Engineer: The target is a PPPDE domain-containing protein from Opisthokonta.

Target sequence: MTSEKVTLYLYDLSRGLAKIYSQQLTGQQFEGIWHTAIVVYGTEYYYASGIQTAIPGQTHHGQPYKTFDMGETFIPKDVFLEFLQDISPRYTEKTYDLFEHNCNNFSNEVSQFLTGKNIPEFITNLPREALNT

Starting minibinder sequence: DESEEELEKKLKKLIKRYKKAKKFMEKMKKKLKKALEDSDDDDDDDEIKDLEAKVPLFQVVLAIHARNIRKLAKKLRKAQ

Modelled complex:
């Protein structure tokens, strides 16, 4: 029985600008505009205009800002691909929502399936603005 | 608890901020589109990278403002 490493790639789409300007622009400090992908079976999987695949580290997002070791999976690739097919109707261009159903929600669901672990919580937390400020 | 008048004032202010941010983002999107169409060499890469970072930042800023506008509007309707 073989295992596969599961790695989370984290990208900051704002290239550091969110850390500098988010408080001024929104009244709430946030550290980045986070995009994530799961790397497993030698392939990078992510959600954008549907479920996408790429050679790891070779997407238009550039180089990862940081990577996280999510552990190992004993799930065979063919079973994983069936799982992706099963969830694909929930991860379409139409269902994408910046706050409730984005690339990081996909990465979290995939991580849970493969390893039983959630991705780091700071990635999935949305910025809040207090209505009184 | 905020009064109806306080909520209306906050809503008007946030709508103004939303509109200003939207105009800025549209301007940056136009600049990015033109820069990508006219790119001749590596000298344009820094401007393209800067615009590529600003567009998603302002998309999030707009989304946050839009969400907060919707929440304030809902609160105002309930206060009426």
């Amino acid at each position: 029985m073989t295992s596969e490493k599961v790695t989370l790639y984290l990208y900051d789409l704002s290239r550091g600008l969110a850390k500098i300007y988010s408080q001024q622009l929104t009244g709430q400090q946030f550290e980045g505009i986070w995009h994530t992908a799961i790397v497993v079976y030698g392939t990078e999987y992510y959600y954008a205009s549907g479920i996408q695949t790429a050679i790891p580290g070779q997407t238009h997002h550039g180089q990862p800002y940081k990577t996280f070791d999510m552990g190992e999976t004993f799930i065979p690739k063919d079973v994983f691909l069936e799982f992706l097919q099963d969830i694909s109707p929930r991860y379409t261009e139409k269902t994408y929502d910046l706050f409730e159903h984005n690339c990081n929600n996909f990465s979290n669901e995939v991580s849970q399936f493969l390893t039983g672990k959630n991705i780091p919580e700071f990635i999935t937390n949305l910025p809040r603005e207090a209505l009184n400020t | 608890d905020e009064s109806e008048e306080e909520l209306e004032k906050k809503l008007k202010k946030l709508i103004k901020r939303y509109k200003k941010a939207k105009k800025f983002m549209e301007k940056m999107k136009k600049k990015l589109k033109k820069a990508l169409e006219d790119s001749d060499d590596d000298d344009d890469d820094d401007e393209i990278k800067d615009l590529e970072a600003k567009v998603p930042l302002f998309q999030v800023v707009l989304a946050i403002h839009a969400r907060n506008i919707r929440k304030l509007a809902k609160k105002l309707r309930k206060a009426q």

Analyst: Every structure and outcome discussed here is a prediction, and none comes from measurement.

Engineer: What does Arg17Phe/Phe58Ala do to the starting binder? Its Arg17, on helix 1, hydrogen-bonds to the backbone of target Leu25, and its Phe58, on helix 2, rests against that same leucine.

Analyst: The modelled interaction gets weaker. Neither new residue keeps a steady target contact. Phenylalanine cannot donate the hydrogen bond and alanine is probably too short to reach, so either could be responsible.

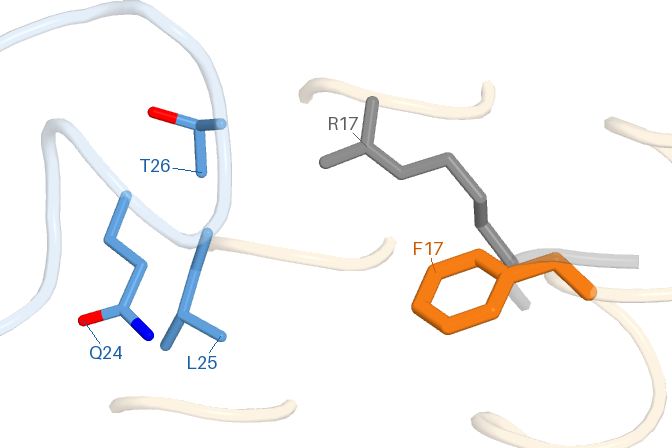
Arg17Phe, with the old side chain gray, the new one orange, and target Gln24, Leu25 and Thr26 blue. The close-ups each come from a single predicted structure, whose polar contacts are dashed; a bond that most other predictions lack is treated as absent in the text.

Engineer: And Ala53Ile/Leu57Phe, both on helix 2? Ala53 lies against target Ser14, Arg15 and Leu17, while Leu57 sits among target Leu17, Ala18, Leu25 and Phe30.

Analyst: Predicted affinity is far lower, and no reliable bound arrangement emerges. Enlarging both side chains may crowd this stretch of helix away from the target.

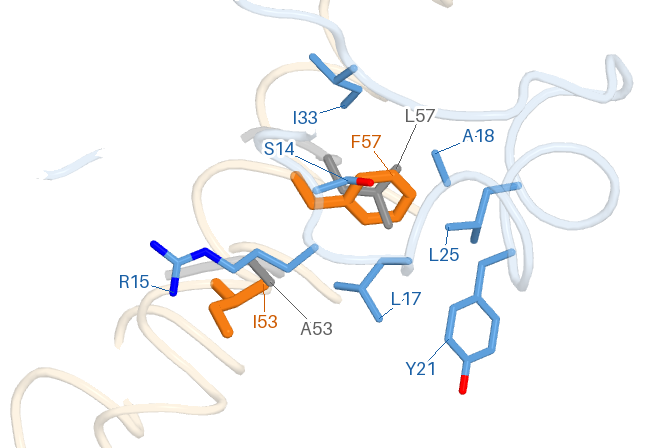
Ala53Ile/Leu57Phe beside target Ser14, Arg15, Leu17, Ala18 and Leu25.

Engineer: How about Leu57Glu/Ile64Phe? It changes that same leucine and a helix 2 isoleucine touching target Thr26 and Phe30.

Analyst: The modelled interaction becomes much weaker, leaving the binder's placement uncertain. Burying a charge among nonpolar side chains is a likely cost, though Ile64Phe may contribute.

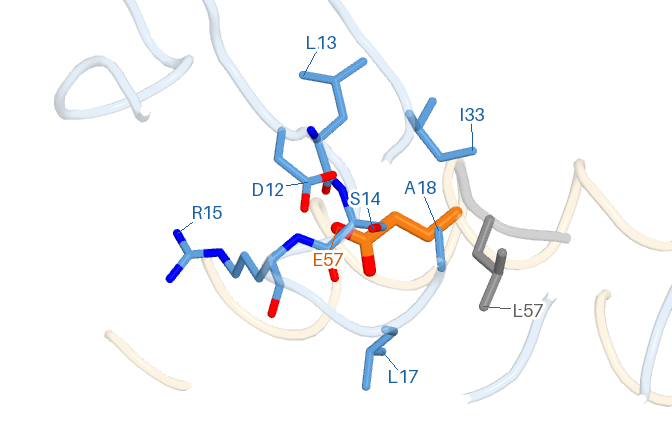
Leu57Glu, laid onto the earlier design's pose, near target Leu13, Leu17, Ala18 and Ile33.

Engineer: What happens with Ala53Val/Gln59Glu? Ala53 meets target Ser14, Arg15 and Leu17, while Gln59 on helix 2 only grazes target Leu98.

Analyst: This design has far lower predicted affinity. Both positions keep their neighbours, but binder Lys49 loses its packing against target Arg15, along with the close approach of their like charges. Branched valine may shift the helix, although the contacts don't explain so large a drop.

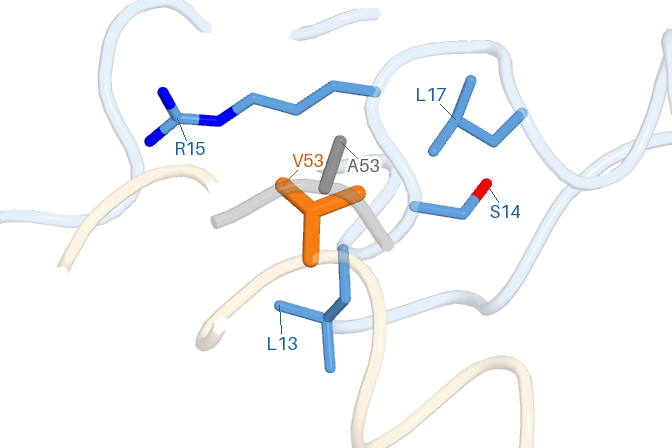
Ala53Val with target Leu13, Ser14, Arg15 and Leu17.

Engineer: And Glu52Phe/Arg67Asn on helix 2? Glu52 brushes target Leu13 and Arg15, and Arg67 has no steady partner.

Analyst: The modelled interaction is weaker. Phe52 only skims target Leu13. Asn67 touches target Leu131 and hydrogen-bonds to its backbone, and binder Lys71 gains a bond to the backbone of target Thr133. These added contacts leave the decline unexplained.

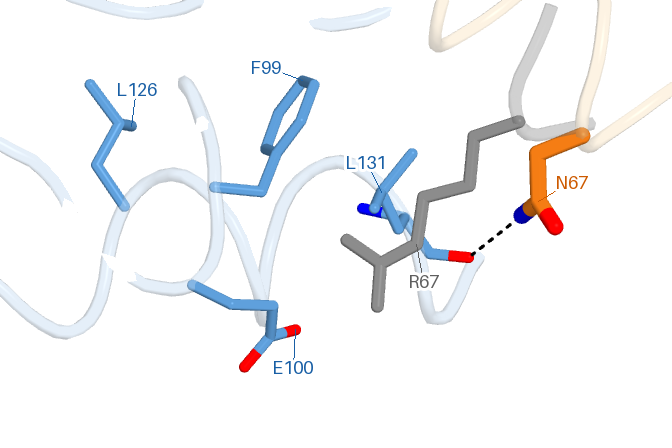
Arg67Asn with target Phe99, Glu100, Leu126 and Leu131.

Engineer: What about Ala53Leu/Leu57Phe, where both original residues touch target Leu17?

Analyst: Predicted affinity comes out much lower, without a dependable pose. Crowding is again plausible, but this design shares Leu57Phe with the isoleucine version, so the role of position 53 cannot be separated.

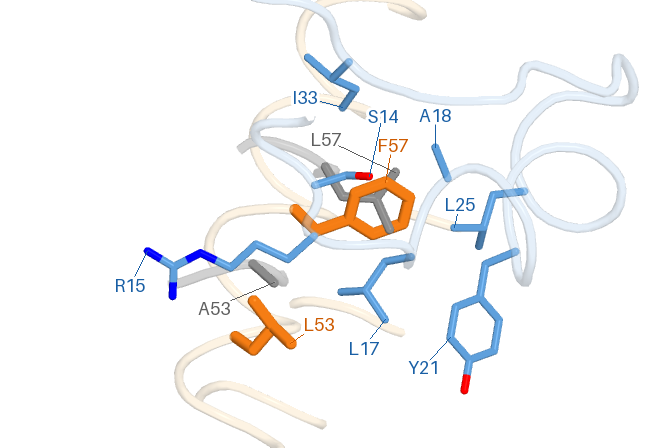
Ala53Leu/Leu57Phe near target Ser14, Arg15, Leu17, Ala18 and Leu25.

Engineer: How does Lys54Arg/Lys75Gln fare? On helix 2, Lys54 just reaches target Leu17, and Lys75 has no lasting target contact.

Analyst: Predicted affinity is essentially unchanged. Arg54 lies more fully against target Leu17, while Gln75 stays free. These positions seem peripheral, and the starting design remains the current lead.

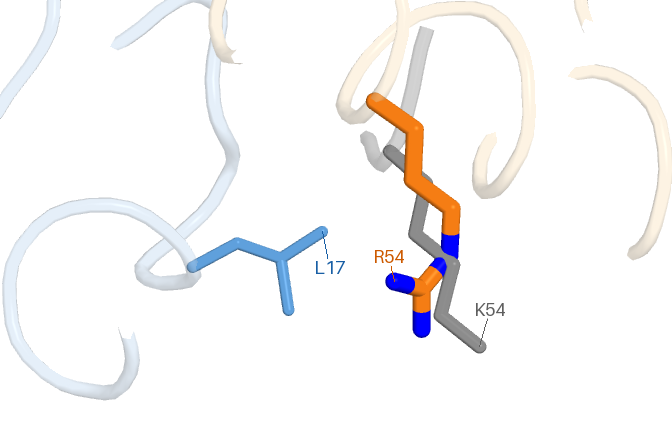
Lys54Arg beside target Leu17.

Engineer: And Lys10Arg/Leu57Ser? Lys10 on helix 1 has no steady target partner, whereas Leu57 nestles among target Leu17, Ala18, Leu25 and Phe30.

Analyst: The modelled interaction gets far weaker, and the binder cannot be placed confidently. Small, polar serine probably leaves the nonpolar pocket unfilled, making it the likelier cause.

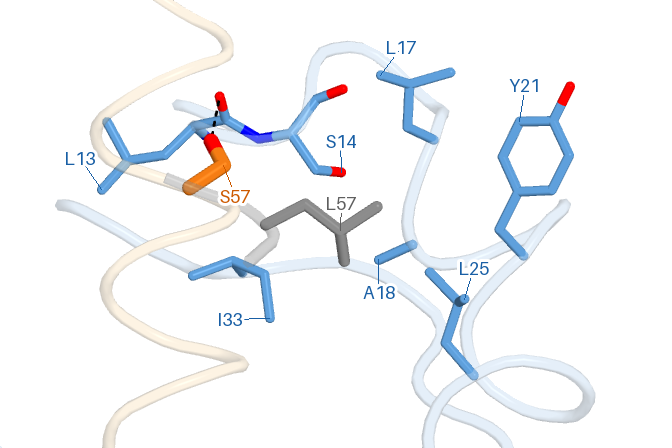
Leu57Ser among target Leu17, Ala18, Tyr21, Leu25 and Ile33.

Engineer: What does Val61Lys/Leu72Ile do? Both are on helix 2, with Val61 against target Leu25 and Thr26 and Leu72 making no stable target contact.

Analyst: It gives much lower predicted affinity and no trustworthy pose. I suspect the cost of stripping water from a charged lysine at a packed position, though the two replacements aren't separated.

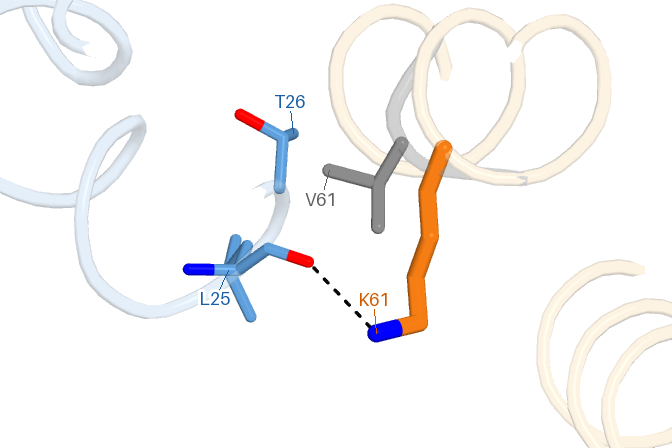
Val61Lys beside target Leu25 and Thr26.

Engineer: And Val61Asp/Ala63Val? That changes the same valine plus Ala63, which touches target Phe99 from helix 2.

Analyst: The modelled interaction is again far weaker, with no convincing bound arrangement. Designs with either charge at position 61 fare badly, suggesting that it needs a nonpolar side chain. Extra bulk at 63 may also matter.

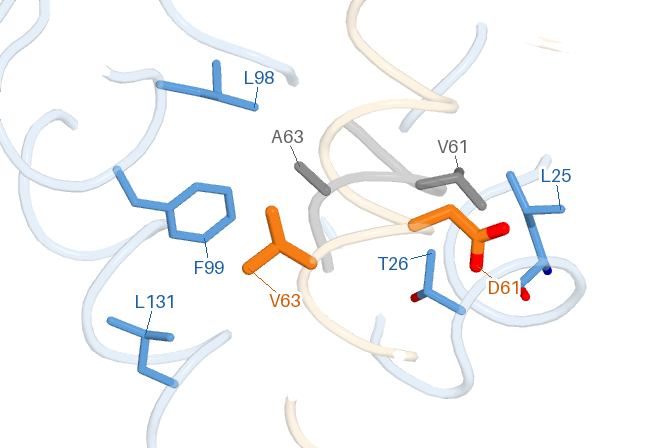
Val61Asp/Ala63Val with target Leu25, Thr26, Leu98, Phe99 and Leu131.

Engineer: How about Leu57Ile/Phe58Tyr? Both original residues lean on target Leu25.

Analyst: Predicted affinity is far lower, and the pose is unresolved. Isoleucine has leucine's size but branches nearer the backbone, so the pocket may be selective about shape. Tyrosine's added hydroxyl could also be at fault.

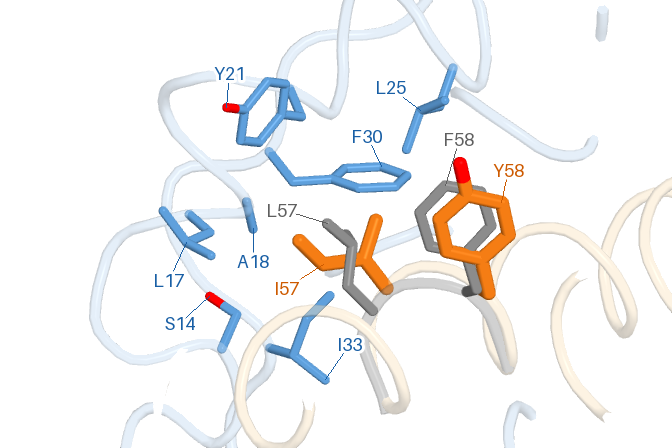
Leu57Ile/Phe58Tyr near target Leu17, Ala18, Tyr21, Leu25 and Phe30.

Engineer: What comes of Leu57Met/Ala63Met, changing the pocket leucine and the alanine next to target Phe99?

Analyst: A weaker modelled interaction. Met57 touches target Ser14, Ala18, Ser22 and Phe30, giving up Leu17 and Leu25, and binder Ala53 also loses target Leu17. Met63 reaches target Leu98 and Phe99, which apparently doesn't compensate for the rearranged packing.

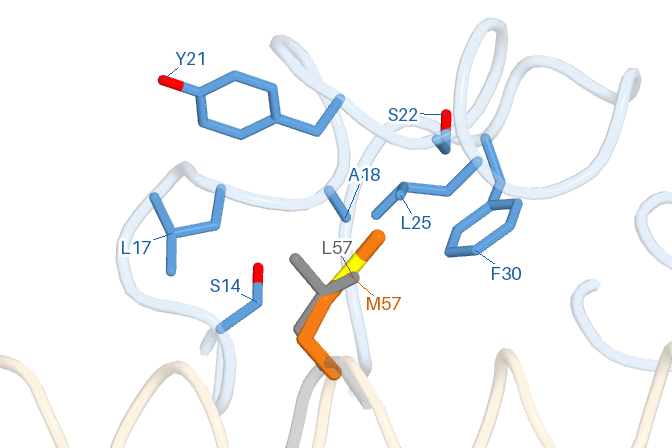
Leu57Met among target Ser14, Leu17, Ala18, Ser22, Leu25 and Phe30.

Engineer: And Ala63Gly/Asn68Arg? Ala63 rests on target Phe99, while Asn68, further along helix 2, has no steady target contact.

Analyst: Predicted affinity is higher, and this design becomes the current lead. Arg68 hydrogen-bonds to the backbone of target Thr26, Gly63 only grazes target Phe99, and binder Leu57 gains contact with target Ile33. Arginine's reach probably helps, and glycine may let the helix settle closer, but neither is isolated.

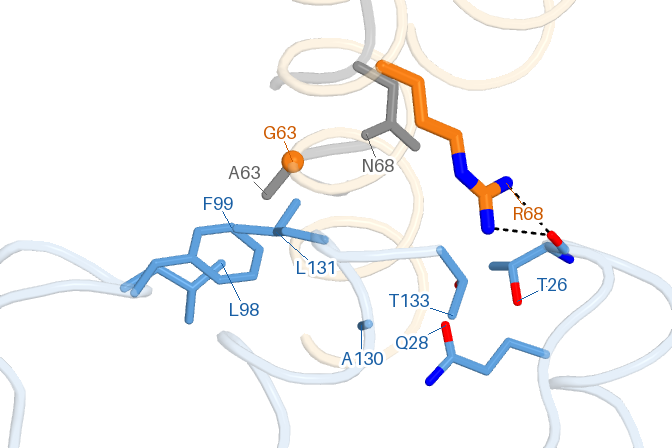
Ala63Gly/Asn68Arg with target Thr26, Gln28, Leu98 and Phe99.

Engineer: On that background, what does Lys49Ile/Val60Leu do? On helix 2, Lys49 lies against target Arg15, and Val60 touches target Phe30, Ile33, Leu98 and Phe99.

Analyst: The modelled interaction gets weaker. Ile49 still meets target Arg15, while Leu60 keeps valine's partners except target Leu98. Leucine's shape may suit this patch poorly, or losing Lys49 may cost something despite its positively charged neighbour.

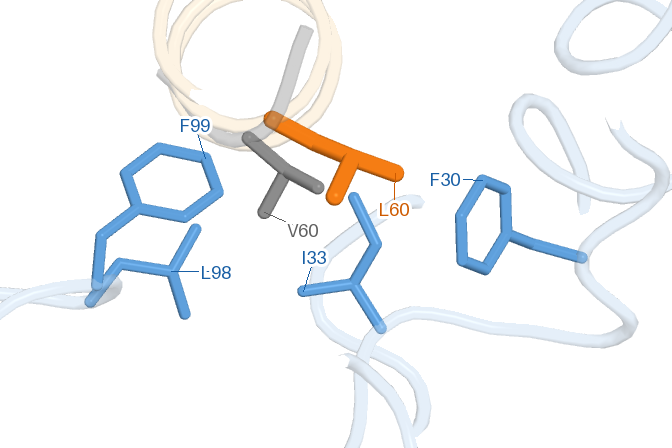
Val60Leu with target Phe30, Ile33, Leu98 and Phe99.

Engineer: What about Glu52Arg/Pro56Ala? Glu52 makes glancing contact with target Leu13, and Pro56, within helix 2, sits against it.

Analyst: The modelled interaction gets stronger, so both replacements join the current lead. Ala56 keeps target Leu13, Arg52 brushes target Leu13 and His60, and binder Asp50 gains a salt bridge to target Arg15. Removing proline may regularize the helix and position that bridge, though Arg52 could contribute too.

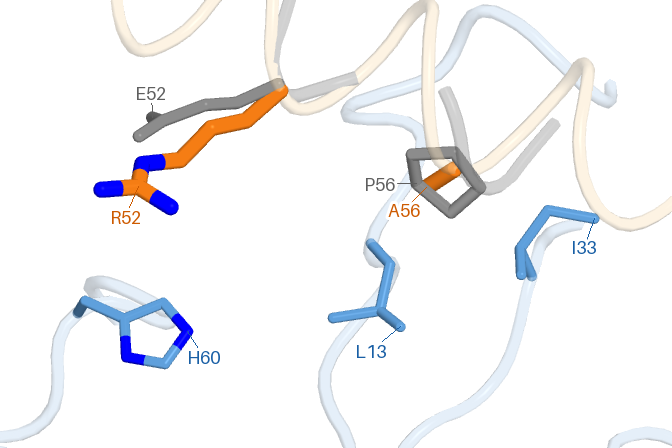
Glu52Arg/Pro56Ala near target Leu13, Ile33 and His60.

Engineer: And Leu57Trp/Gln59Leu? Leu57 now touches target Leu17, Ala18, Leu25 and Ile33, while Gln59 skims target Leu98.

Analyst: Predicted affinity falls far below that of the current lead. Trp57 adds target Tyr21, Ser22 and Phe30, binder Lys54 gains target Leu17, and Leu59 remains marginal. However, binder Arg17 loses its hydrogen bond to target Leu25, and binder Val61 loses its packing there. The large ring may wedge neighbouring parts of the interface apart.

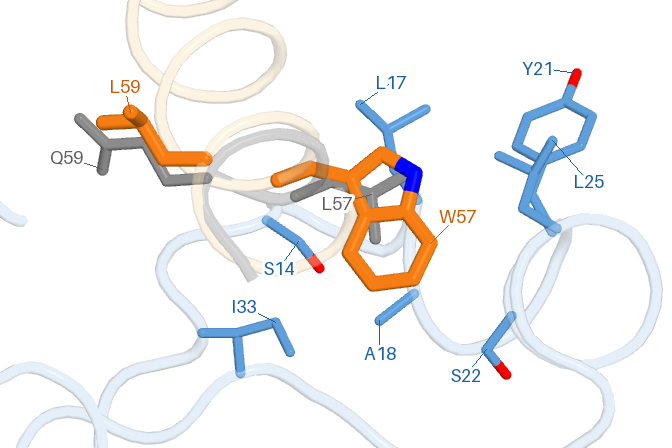
Leu57Trp/Gln59Leu with target Leu17, Ala18, Tyr21, Ser22, Leu25 and Ile33.

Engineer: How does Val60Phe/Arg67His fare? In the current lead, Val60 touches target Ile33 and Leu98. Arg67 now lies against target Phe99 and Leu131 and forms a salt bridge with target Glu100.

Analyst: Predicted affinity is higher, and both replacements are carried forward. Phe60 spans target Phe30, Ile33, Leu98, Phe99, Leu126 and Ala130. His67 gives up the salt bridge but touches target Leu131 and hydrogen-bonds to its backbone. An aromatic ring filling this broad hydrophobic patch is a plausible reason, although histidine's share is unknown.

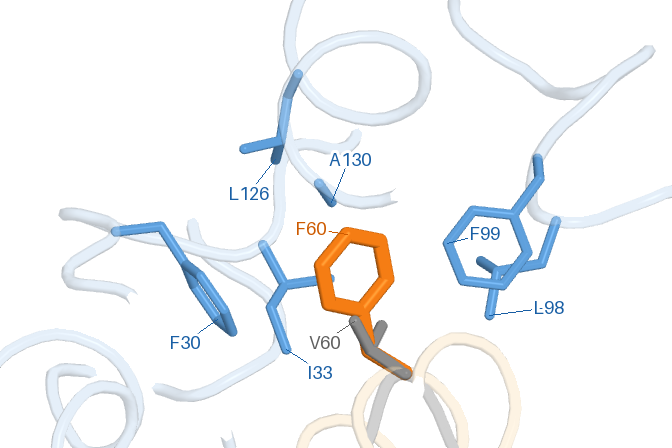
Val60Phe among target Phe30, Ile33, Leu98, Phe99, Leu126 and Ala130.

Engineer: And Glu6Gln/Lys30Arg? Both positions are on helix 1, without steady target contacts.

Analyst: The modelled interaction stays about the same. Neither new side chain engages the target, which probably explains it, and the current lead is kept.

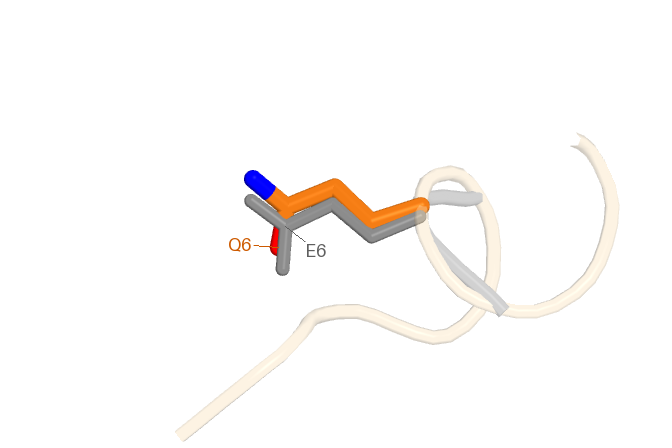
Glu6Gln, with no target residue close enough to be drawn.

Engineer: Which design is best overall?

Analyst: The one carrying Glu52Arg/Pro56Ala/Val60Phe/Ala63Gly/Arg67His/Asn68Arg. Its predicted affinity is far higher than the starting design's, and its interface is modelled with confidence.

Final sequence: DESEEELEKKLKKLIKRYKKAKKFMEKMKKKLKKALEDSDDDDDDDEIKDLRAKVALFQFVLGIHAHRIRKLAKKLRKAQ

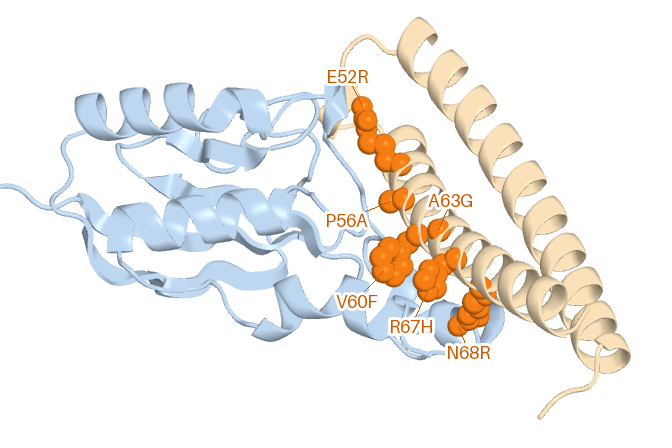
The whole final complex, with the target pale blue, the binder pale orange and the side chains that differ from the start as orange spheres.

Engineer: So what does this target want from a binder?

Analyst: The predictions favor a closely fitted nonpolar face on helix 2. Binder Leu57 fills the pocket formed by target Leu17, Ala18, Leu25 and Ile33, and aromatic Phe60 covers the broader patch around target Phe30 and Phe99. Binder Phe58, Val61 and Ile64 extend the packing around target Leu25 and Thr26, while small residues are favored at binder positions 53, 56 and 63.

Around that core, the predictions favor side chains that hydrogen-bond to the target's backbone: Arg17 to target Gln24 and Leu25, His65 to target Leu25, His67 to target Leu131, and Arg68 to target Thr26. Arg68 also bonds to target Gln28, and Arg52 rests against target His60.

They disfavor charge at binder position 61, extra bulk at 53 or 63, and every alternative tried at 57, even tryptophan with its additional contacts. Because the replacements all come in pairs, these preferences for individual positions remain inferences.